Scientist: The target is a nucleotide pyrophosphohydrolase from Lentzea, possibly just one domain, and the binder is a nanobody, numbered sequentially along its chain.

Target: MPRVSTSESSAMSLEELLREARDEMLRGGNHEGAGVAEELMAASVALDELDAAVGRQDDDAAAFHAKLLERLLAGIGTYDFCVSARKRKR

Starting design: EVQLQASGGGLVQPGGSLRLSCAASGIILSIAAVSWYRQAPGKQREVVATILRSGSTVYQDSVEGRFTISRDMAKNTVYLQMNSLKPEDTAVYFCNALDVSGDLSSYWGQGTQVTVSS

Predicted complex (target, then binder):
Amino acid sequence: MPRVSTSESSAMSLEELLREARDEMLRGGNHEGAGVAEELMAASVALDELDAAVGRQDDDAAAFHAKLLERLLAGIGTYDFCVSARKRKR
Amino acid sequence: EVQLQASGGGLVQPGGSLRLSCAASGIILSIAAVSWYRQAPGKQREVVATILRSGSTVYQDSVEGRFTISRDMAKNTVYLQMNSLKPEDTAVYFCNALDVSGDLSSYWGQGTQVTVSS
Repeated sequence: MPRVSTSESSAMSLEELLREARDEMLRGGNHEGAGVAEELMAASVALDELDAAVGRQDDDAAAFHAKLLERLLAGIGTYDFCVSARKRKR
Repeated sequence: EVQLQASGGGLVQPGGSLRLSCAASGIILSIAAVSWYRQAPGKQREVVATILRSGSTVYQDSVEGRFTISRDMAKNTVYLQMNSLKPEDTAVYFCNALDVSGDLSSYWGQGTQVTVSS
């Protein structure tokens, strides 16, 4: 299958979308949302680093990045800004 | 922009302790994940410890139980407390934010030298 398929004018990569969202959230004072966007970008980096560590058979680096990815995803999963809006009552 | 600068290194004997500081110049520290890295001569830079926005931490196996990463939001500073130091911990230590951008090199700073030797 083709590699990264981002065209220069018609689509943004996930990384670019997350960065734009973070910047917009910061401009709007939404520091918690900006932090989640940062953690999503960090999860992408951790996944790439895990893949690279596995490819070079660096078990210590692979173990670290696997733990990091797990913790990032768990933390992101506790942020419910969309679900909080639906569940906010009273 | 956020600038991260490591300090607090020095020369210590095996079994000694040091506390490294990572000072930030901005508010992004309250929302960013921060990592400590180290680089020994002739080696690639490696990640040592990370503290996440949530406060959760991840450590390299070789330092777990000896090193503690922490954050003081009031001082806008991340720390690495290093106990039970060993000669293999000798390296230049850096701190940086986890980021998907290619700008990580612009945030590395000079690092701080830690030397563990008898």

How does the design sit?

Colleague: All structures and verdicts on binding here are predictions from a modelled interface, not measurements. The binder's CDR2 residues Thr50, Leu52 and Val58 cover a helical patch made of target Phe64, Lys67, Leu68, Arg71 and Leu72. Framework Val47 adds to that cover, while framework Asp61 and Glu64 form salt bridges to target Lys67. In CDR3, Leu98 meets target Ala42, and Val100 meets target Glu15, Met41 and Val45.

Scientist: The first round changes the binder with I31L, S56A, Y59K and D99L. What happens?

Colleague: The set is predicted to be deleterious. The pose shifts, and binder Leu99 gains contact and a backbone hydrogen bond with target Glu38. However, position 59 in CDR2 loses its backbone bond to target Lys67, and putting lysine near lysine may be unfavorable.

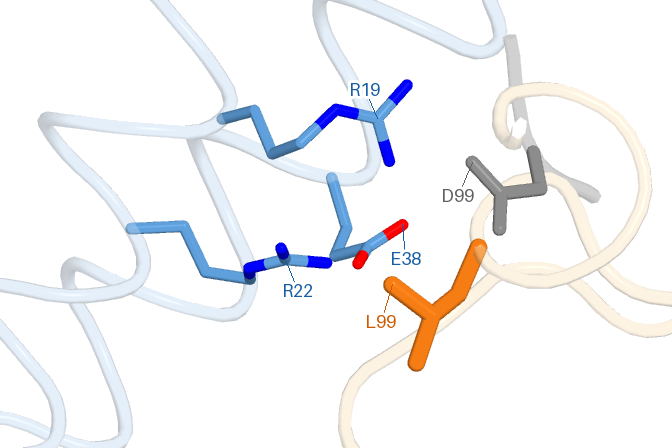
D99L near target Arg19, Arg22 and Glu38, with the old side chain gray, the new one orange and target residues blue. Throughout, dashed lines are the polar contacts of just the one model drawn; the text counts only contacts that most of the models share.

Scientist: What about R53K, L98G and S101G?

Colleague: Together they are predicted to be neutral, so the starting design remains the running best. Binder Lys53, like the arginine, only grazes target Gly35 and Glu39. Gly98 gives up target Ala42, suggesting that contact is dispensable here.

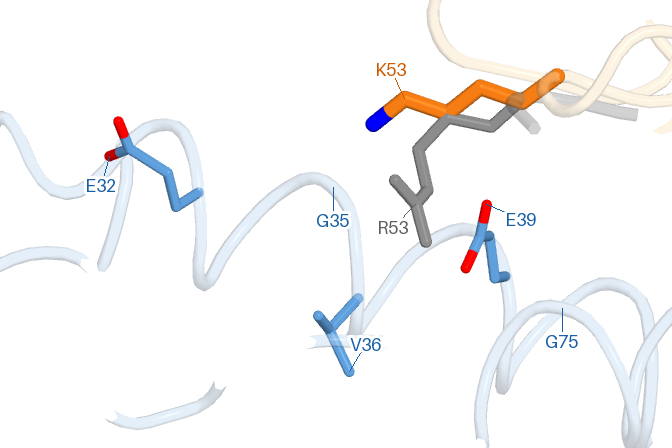
R53K beside target Gly35 and Glu39.

Scientist: And T50A, L52V and V58G?

Colleague: A large predicted loss, with no reliable placement of the binder. All three shrink CDR2 side chains that touched target Leu68, probably stripping away the nonpolar cover of that patch.

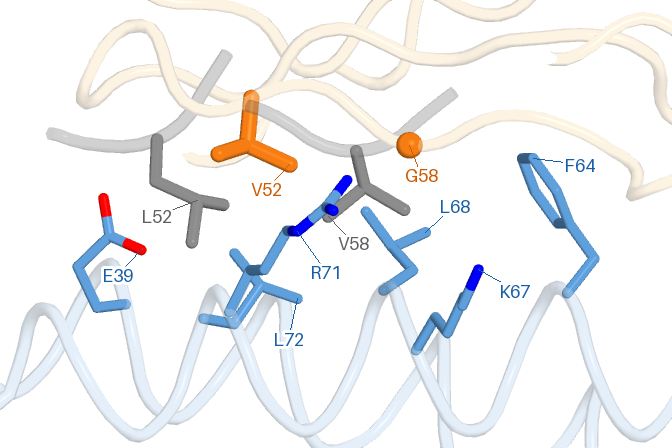
L52V and V58G with target Phe64, Leu68, Arg71 and Leu72.

Scientist: How do I31L, Y59N, L98S and S101M fare?

Colleague: They are predicted to be deleterious. Binder Asn59 keeps the backbone bond to target Lys67, but Ser98 loses target Ala42 and the pose moves. Since the Ala42 contact went earlier without a net cost, the cause is unclear.

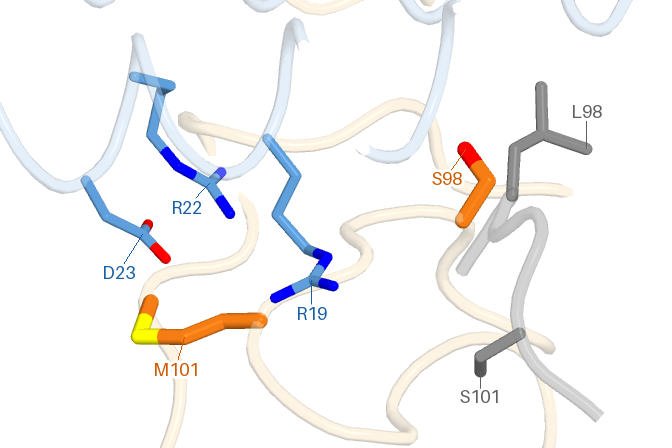
S101M and L98S near target Arg19 and Arg22, with the old binder laid onto the new pose.

Scientist: Next come S30M, V58P and Y59N.

Colleague: These bring a large predicted loss, and the docking becomes uncertain. Binder Val58 lay against target Phe64, Lys67, Leu68 and Arg71. Proline could distort the backbone there, though its effect cannot be separated from the other two.

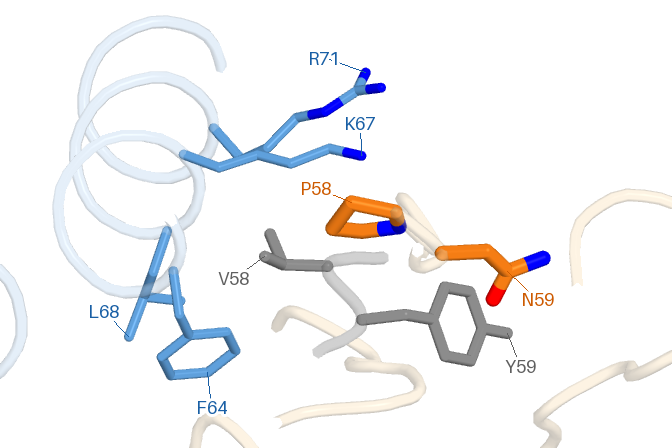
V58P and Y59N with target Phe64, Lys67, Leu68 and Arg71.

Scientist: What do A32L, S54D and S105T do?

Colleague: They give a large predicted gain and become the running best. None of the new residues steadily touches the target, so their own contacts don't explain it. The pose shifts: binder Asp103 forms a salt bridge with target Arg19, the Ser101 backbone bonds to target Arg22, and Val100 takes over target Ala42 from Leu98. The benefit may come from this reseating of CDR3.

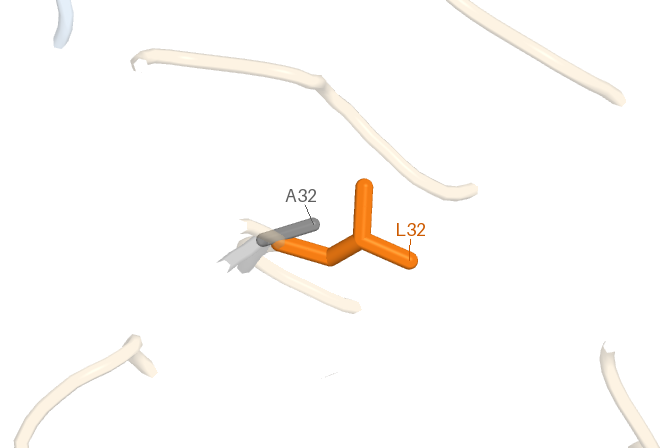
A32L, with the old binder laid onto the new pose and no target residue close enough to draw.

Scientist: On that new background, what about S101G, G102Q and L104I?

Colleague: The combination is predicted to be neutral and is not kept. Binder Gly101 retains the backbone bond to target Arg22, and Gln102 adds another. Ile104 lets go of target Met41 while Val100 picks it up, so CDR3 seems to trade contacts evenly.

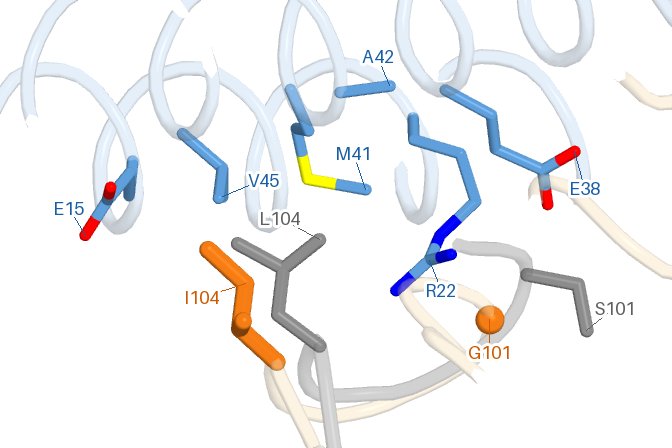
L104I and S101G with target Glu15, Arg22, Met41 and Val45.

Scientist: And R53K, V58D and V100S?

Colleague: They are predicted to be strongly deleterious, leaving no dependable pose. In the running best, binder Arg53 pairs with target Glu38 and Glu39, and Val100 touches target Ala42. Both are disturbed, while Asp58 would put a charge against target Phe64 and Leu68, where shedding water is probably costly.

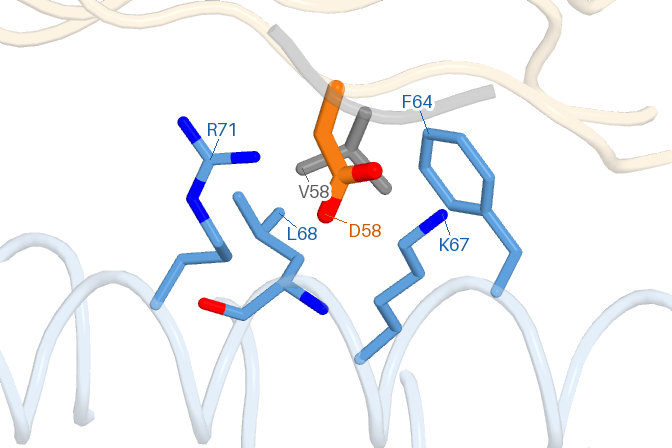
V58D among target Phe64, Lys67, Leu68 and Arg71.

Scientist: Where do L52T, L98I, G102N and D103R lead?

Colleague: To a predicted loss. The shorter, more polar binder Thr52 keeps target Leu72 but no longer reaches Leu68 or Arg71. At binder position 103, the salt bridge to target Arg19 becomes a meeting of two positive charges. Either could contribute.

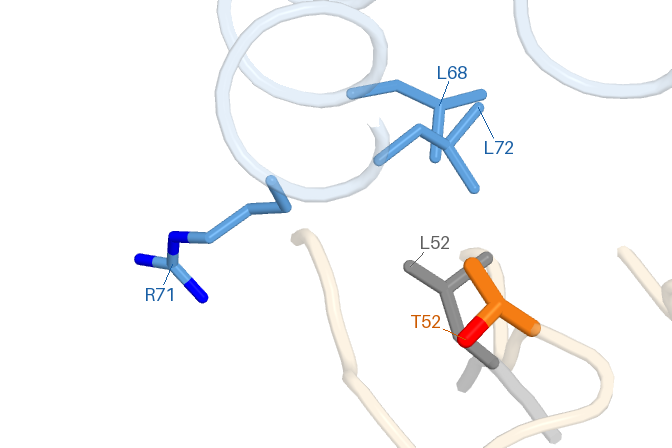
L52T with target Leu68, Arg71 and Leu72.

Scientist: What about R53K, L98K and D103T?

Colleague: That trio is predicted to be deleterious. Binder Lys53 pairs only with target Glu38, whereas arginine's broader charged group also engaged Glu39. Thr103 loses the salt bridge to target Arg19, and binder Thr57 its backbone bond to target Arg71. New nonpolar contacts elsewhere apparently don't compensate.

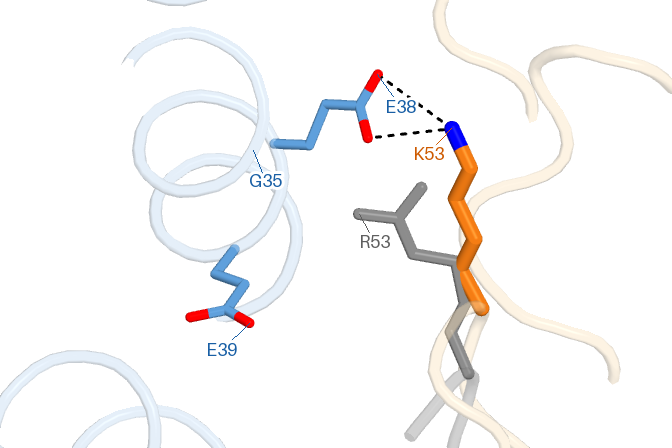
R53K with target Gly35, Glu38 and Glu39.

Scientist: Now T50P, L52R, S56T and L104Y?

Colleague: The predicted loss is large, and no convincing complex emerges. Binder Leu52 lay against target Leu68, Arg71 and Leu72, so arginine would bring positive charge to a largely nonpolar spot already bordered by one. Pro50 may also disrupt its strand.

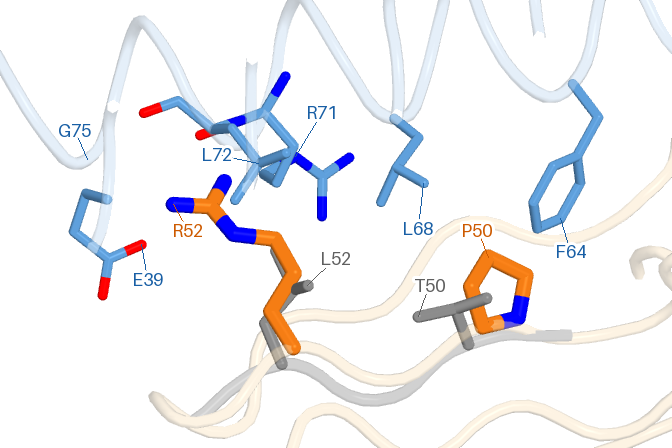
L52R and T50P near target Leu68, Arg71 and Leu72, with the variant laid onto the earlier pose.

Scientist: How about V58F, Y59R and L98F?

Colleague: They are predicted to be strongly deleterious, with the binder's position unresolved. Phenylalanine keeps position 58 nonpolar but may be too bulky for valine's place between target Phe64 and Arg71. Binder Arg59 also adds positive charge near target Lys67.

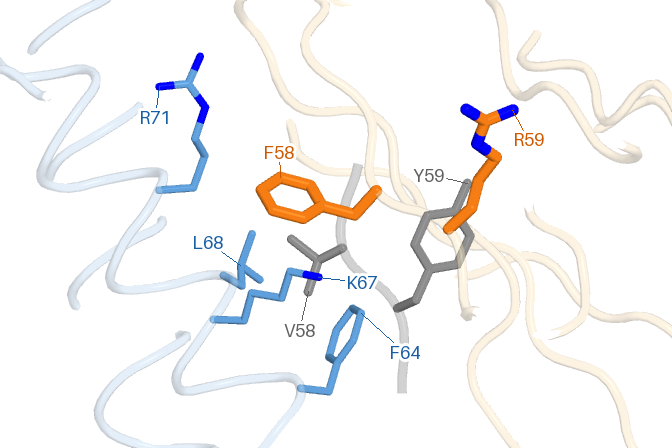
V58F and Y59R with target Phe64, Lys67, Leu68 and Arg71.

Scientist: And V58R, Y59H and S101D?

Colleague: Another large predicted loss, again without a trustworthy pose. Binder Arg58 would put a long, positive side chain where valine sat beside target Lys67 and Arg71, so crowding and repulsion are both plausible.

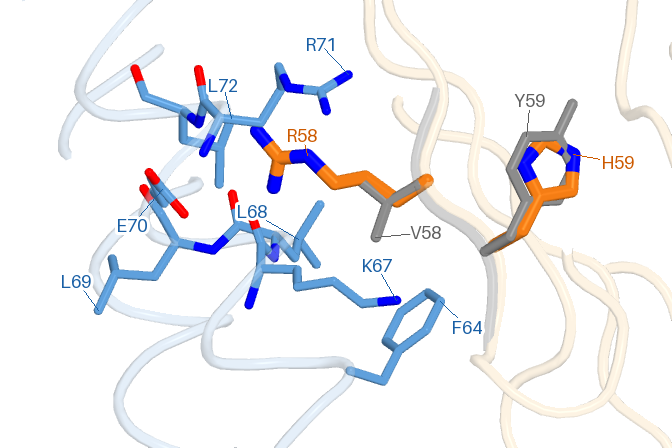
V58R and Y59H near target Lys67 and Arg71, with the variant laid onto the earlier pose.

Scientist: What comes of T50L, S101A and L104P?

Colleague: A predicted loss. Binder Leu50 still meets target Phe64 and Leu68, but Pro104 abandons target Glu15, Met41 and Val45. The pose shifts and the backbone bond from binder position 101 to target Arg22 disappears, suggesting that CDR3 has come loose.

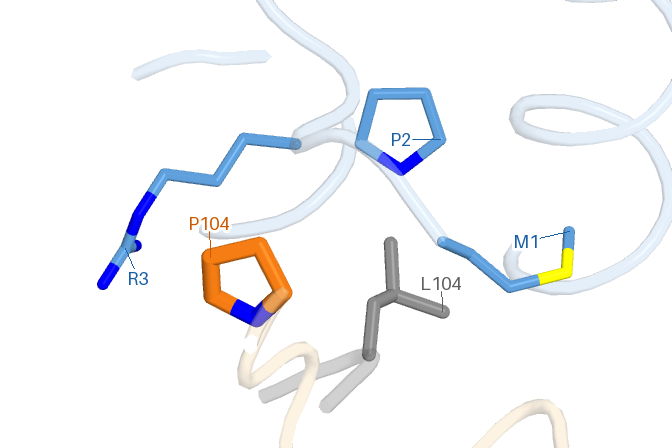
L104P near target Met1, Pro2 and Arg3, with the old binder laid onto the new pose.

Scientist: Next are I31L, L32A, D54S and L104M.

Colleague: This set is predicted to be beneficial and becomes the running best. Binder positions 32 and 54 regain their starting residues, and Ser54 now rests against target Tyr79. Flexible Met104 keeps target Met41 and exchanges Glu15 and Val45 for Glu38 and Ala42. These contacts may outweigh the lost salt bridge between binder Asp103 and target Arg19, though no replacement can be credited alone.

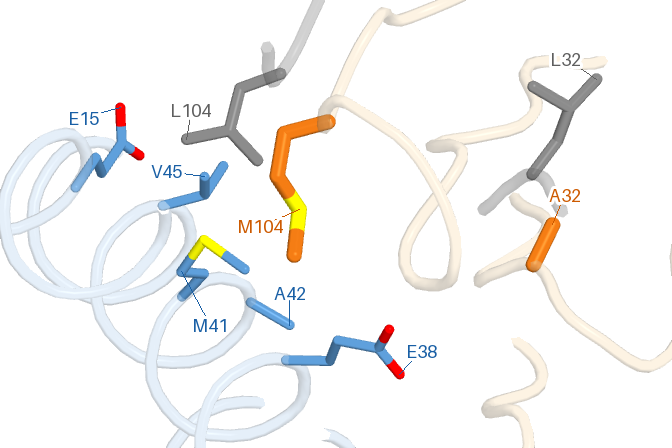
L104M and L32A with target Glu15, Glu38, Met41, Ala42 and Val45.

Scientist: From there, what about L52V, V58D, S101H and M104Y?

Colleague: They are predicted to be strongly deleterious, and no pose is credible. Shortening binder Leu52 and charging position 58 probably weakens the cover over target Leu68, while a rigid tyrosine may not fit where methionine met target Met41.

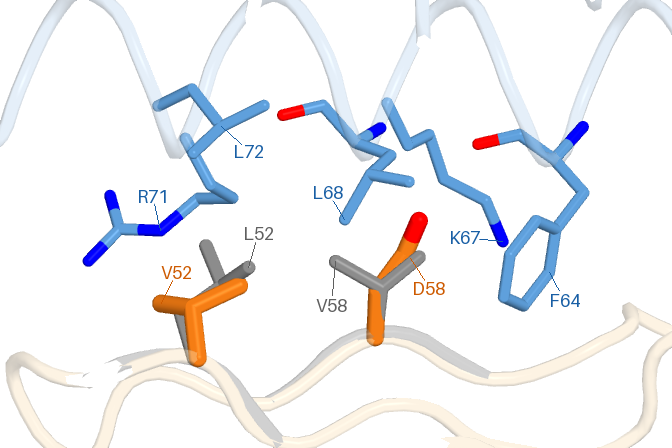
V58D and L52V near target Leu68 and Arg71, with the variant laid onto the earlier pose.

Scientist: And R53G, S54T, Y59P and S101H?

Colleague: The result is a large predicted loss. Binder Gly53 forfeits the salt bridges to target Glu38 and Glu39 and a backbone bond to Tyr79, and Thr54 leaves that tyrosine too. The pose shifts. Binder His101 bonds to target Arg22 and Glu38, but seemingly cannot offset the damage in CDR2.

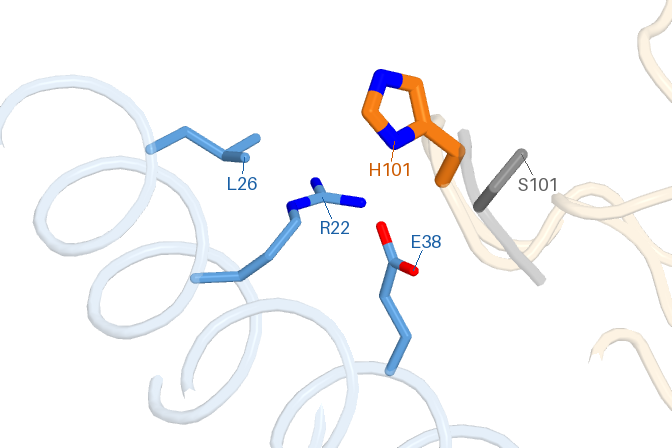
S101H with target Arg22, Leu26 and Glu38.

Scientist: How do L31R, S54M and V100K fare?

Colleague: They are predicted to be strongly deleterious. Binder Lys100 gains a salt bridge to target Glu39 but gives up valine's fit against Glu38 and Ala42. Met54 only brushes target Tyr79, and Arg31 loses a light contact with target Arg88, possibly through repulsion.

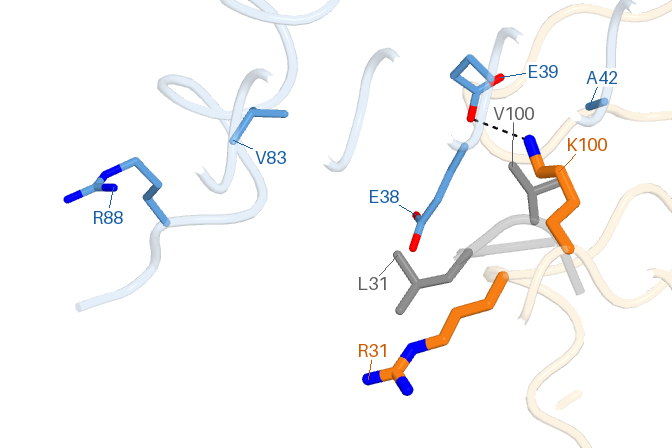
V100K and L31R with target Glu38, Glu39, Ala42 and Arg88.

Scientist: What about L31W, T50M and M104V?

Colleague: They amount to a predicted loss. Binder Trp31 lies against target Lys87 and Arg88, Met50 preserves threonine's contacts, and Asp103 pairs with target Arg19 again. But the shorter Val104 meets only target Glu15, and losing its hold on Glu38, Met41 and Ala42 may be the cost.

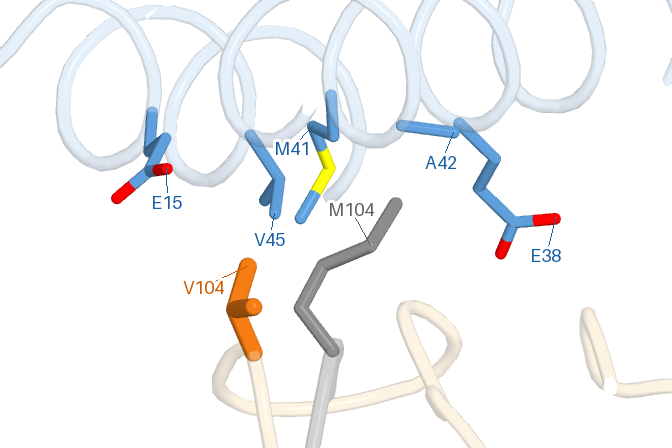
M104V with target Glu15, Glu38, Met41, Ala42 and Val45.

Scientist: Which design is best overall?

Colleague: The one carrying I31L, L104M and S105T, a large predicted gain over the start, with a confidently modelled interface.

Final design: EVQLQASGGGLVQPGGSLRLSCAASGIILSLAAVSWYRQAPGKQREVVATILRSGSTVYQDSVEGRFTISRDMAKNTVYLQMNSLKPEDTAVYFCNALDVSGDMTSYWGQGTQVTVSS

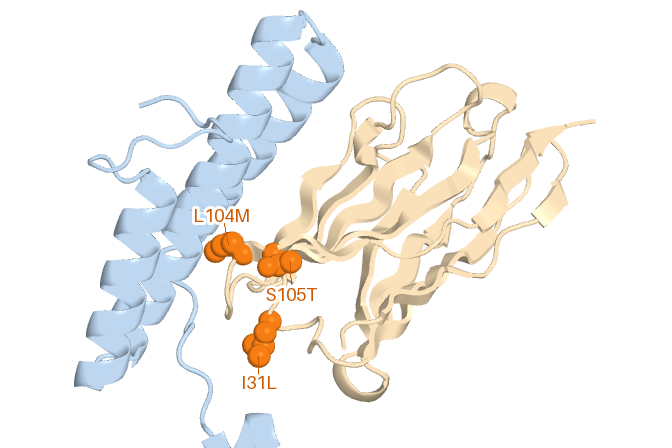
The final complex, with the target pale blue, the binder pale orange and side chains that differ from the start as orange spheres.

Scientist: So what does this target want from a binder?

Colleague: The predictions favor close nonpolar cover of target Phe64, Leu68 and Leu72, supplied by binder Val47, Thr50, Leu52 and Val58. Every set that changed Val58 lost a reliable pose, although it never changed alone. Around that patch, they favor acidic binder residues at 61 and 64 for target Lys67, arginine at 53 for target Glu38 and Glu39, and a small serine at 54 against target Tyr79.

In CDR3, they favor nonpolar Leu98, Val100 and Met104 along the target helix from Glu38 to Val45, with a backbone bond to target Arg22. They argue against shrinking or charging binder positions 52 and 58, adding bulk or proline at 58, placing positive charge near target Lys67 and Arg71, and giving up a close nonpolar fit for an extra salt bridge.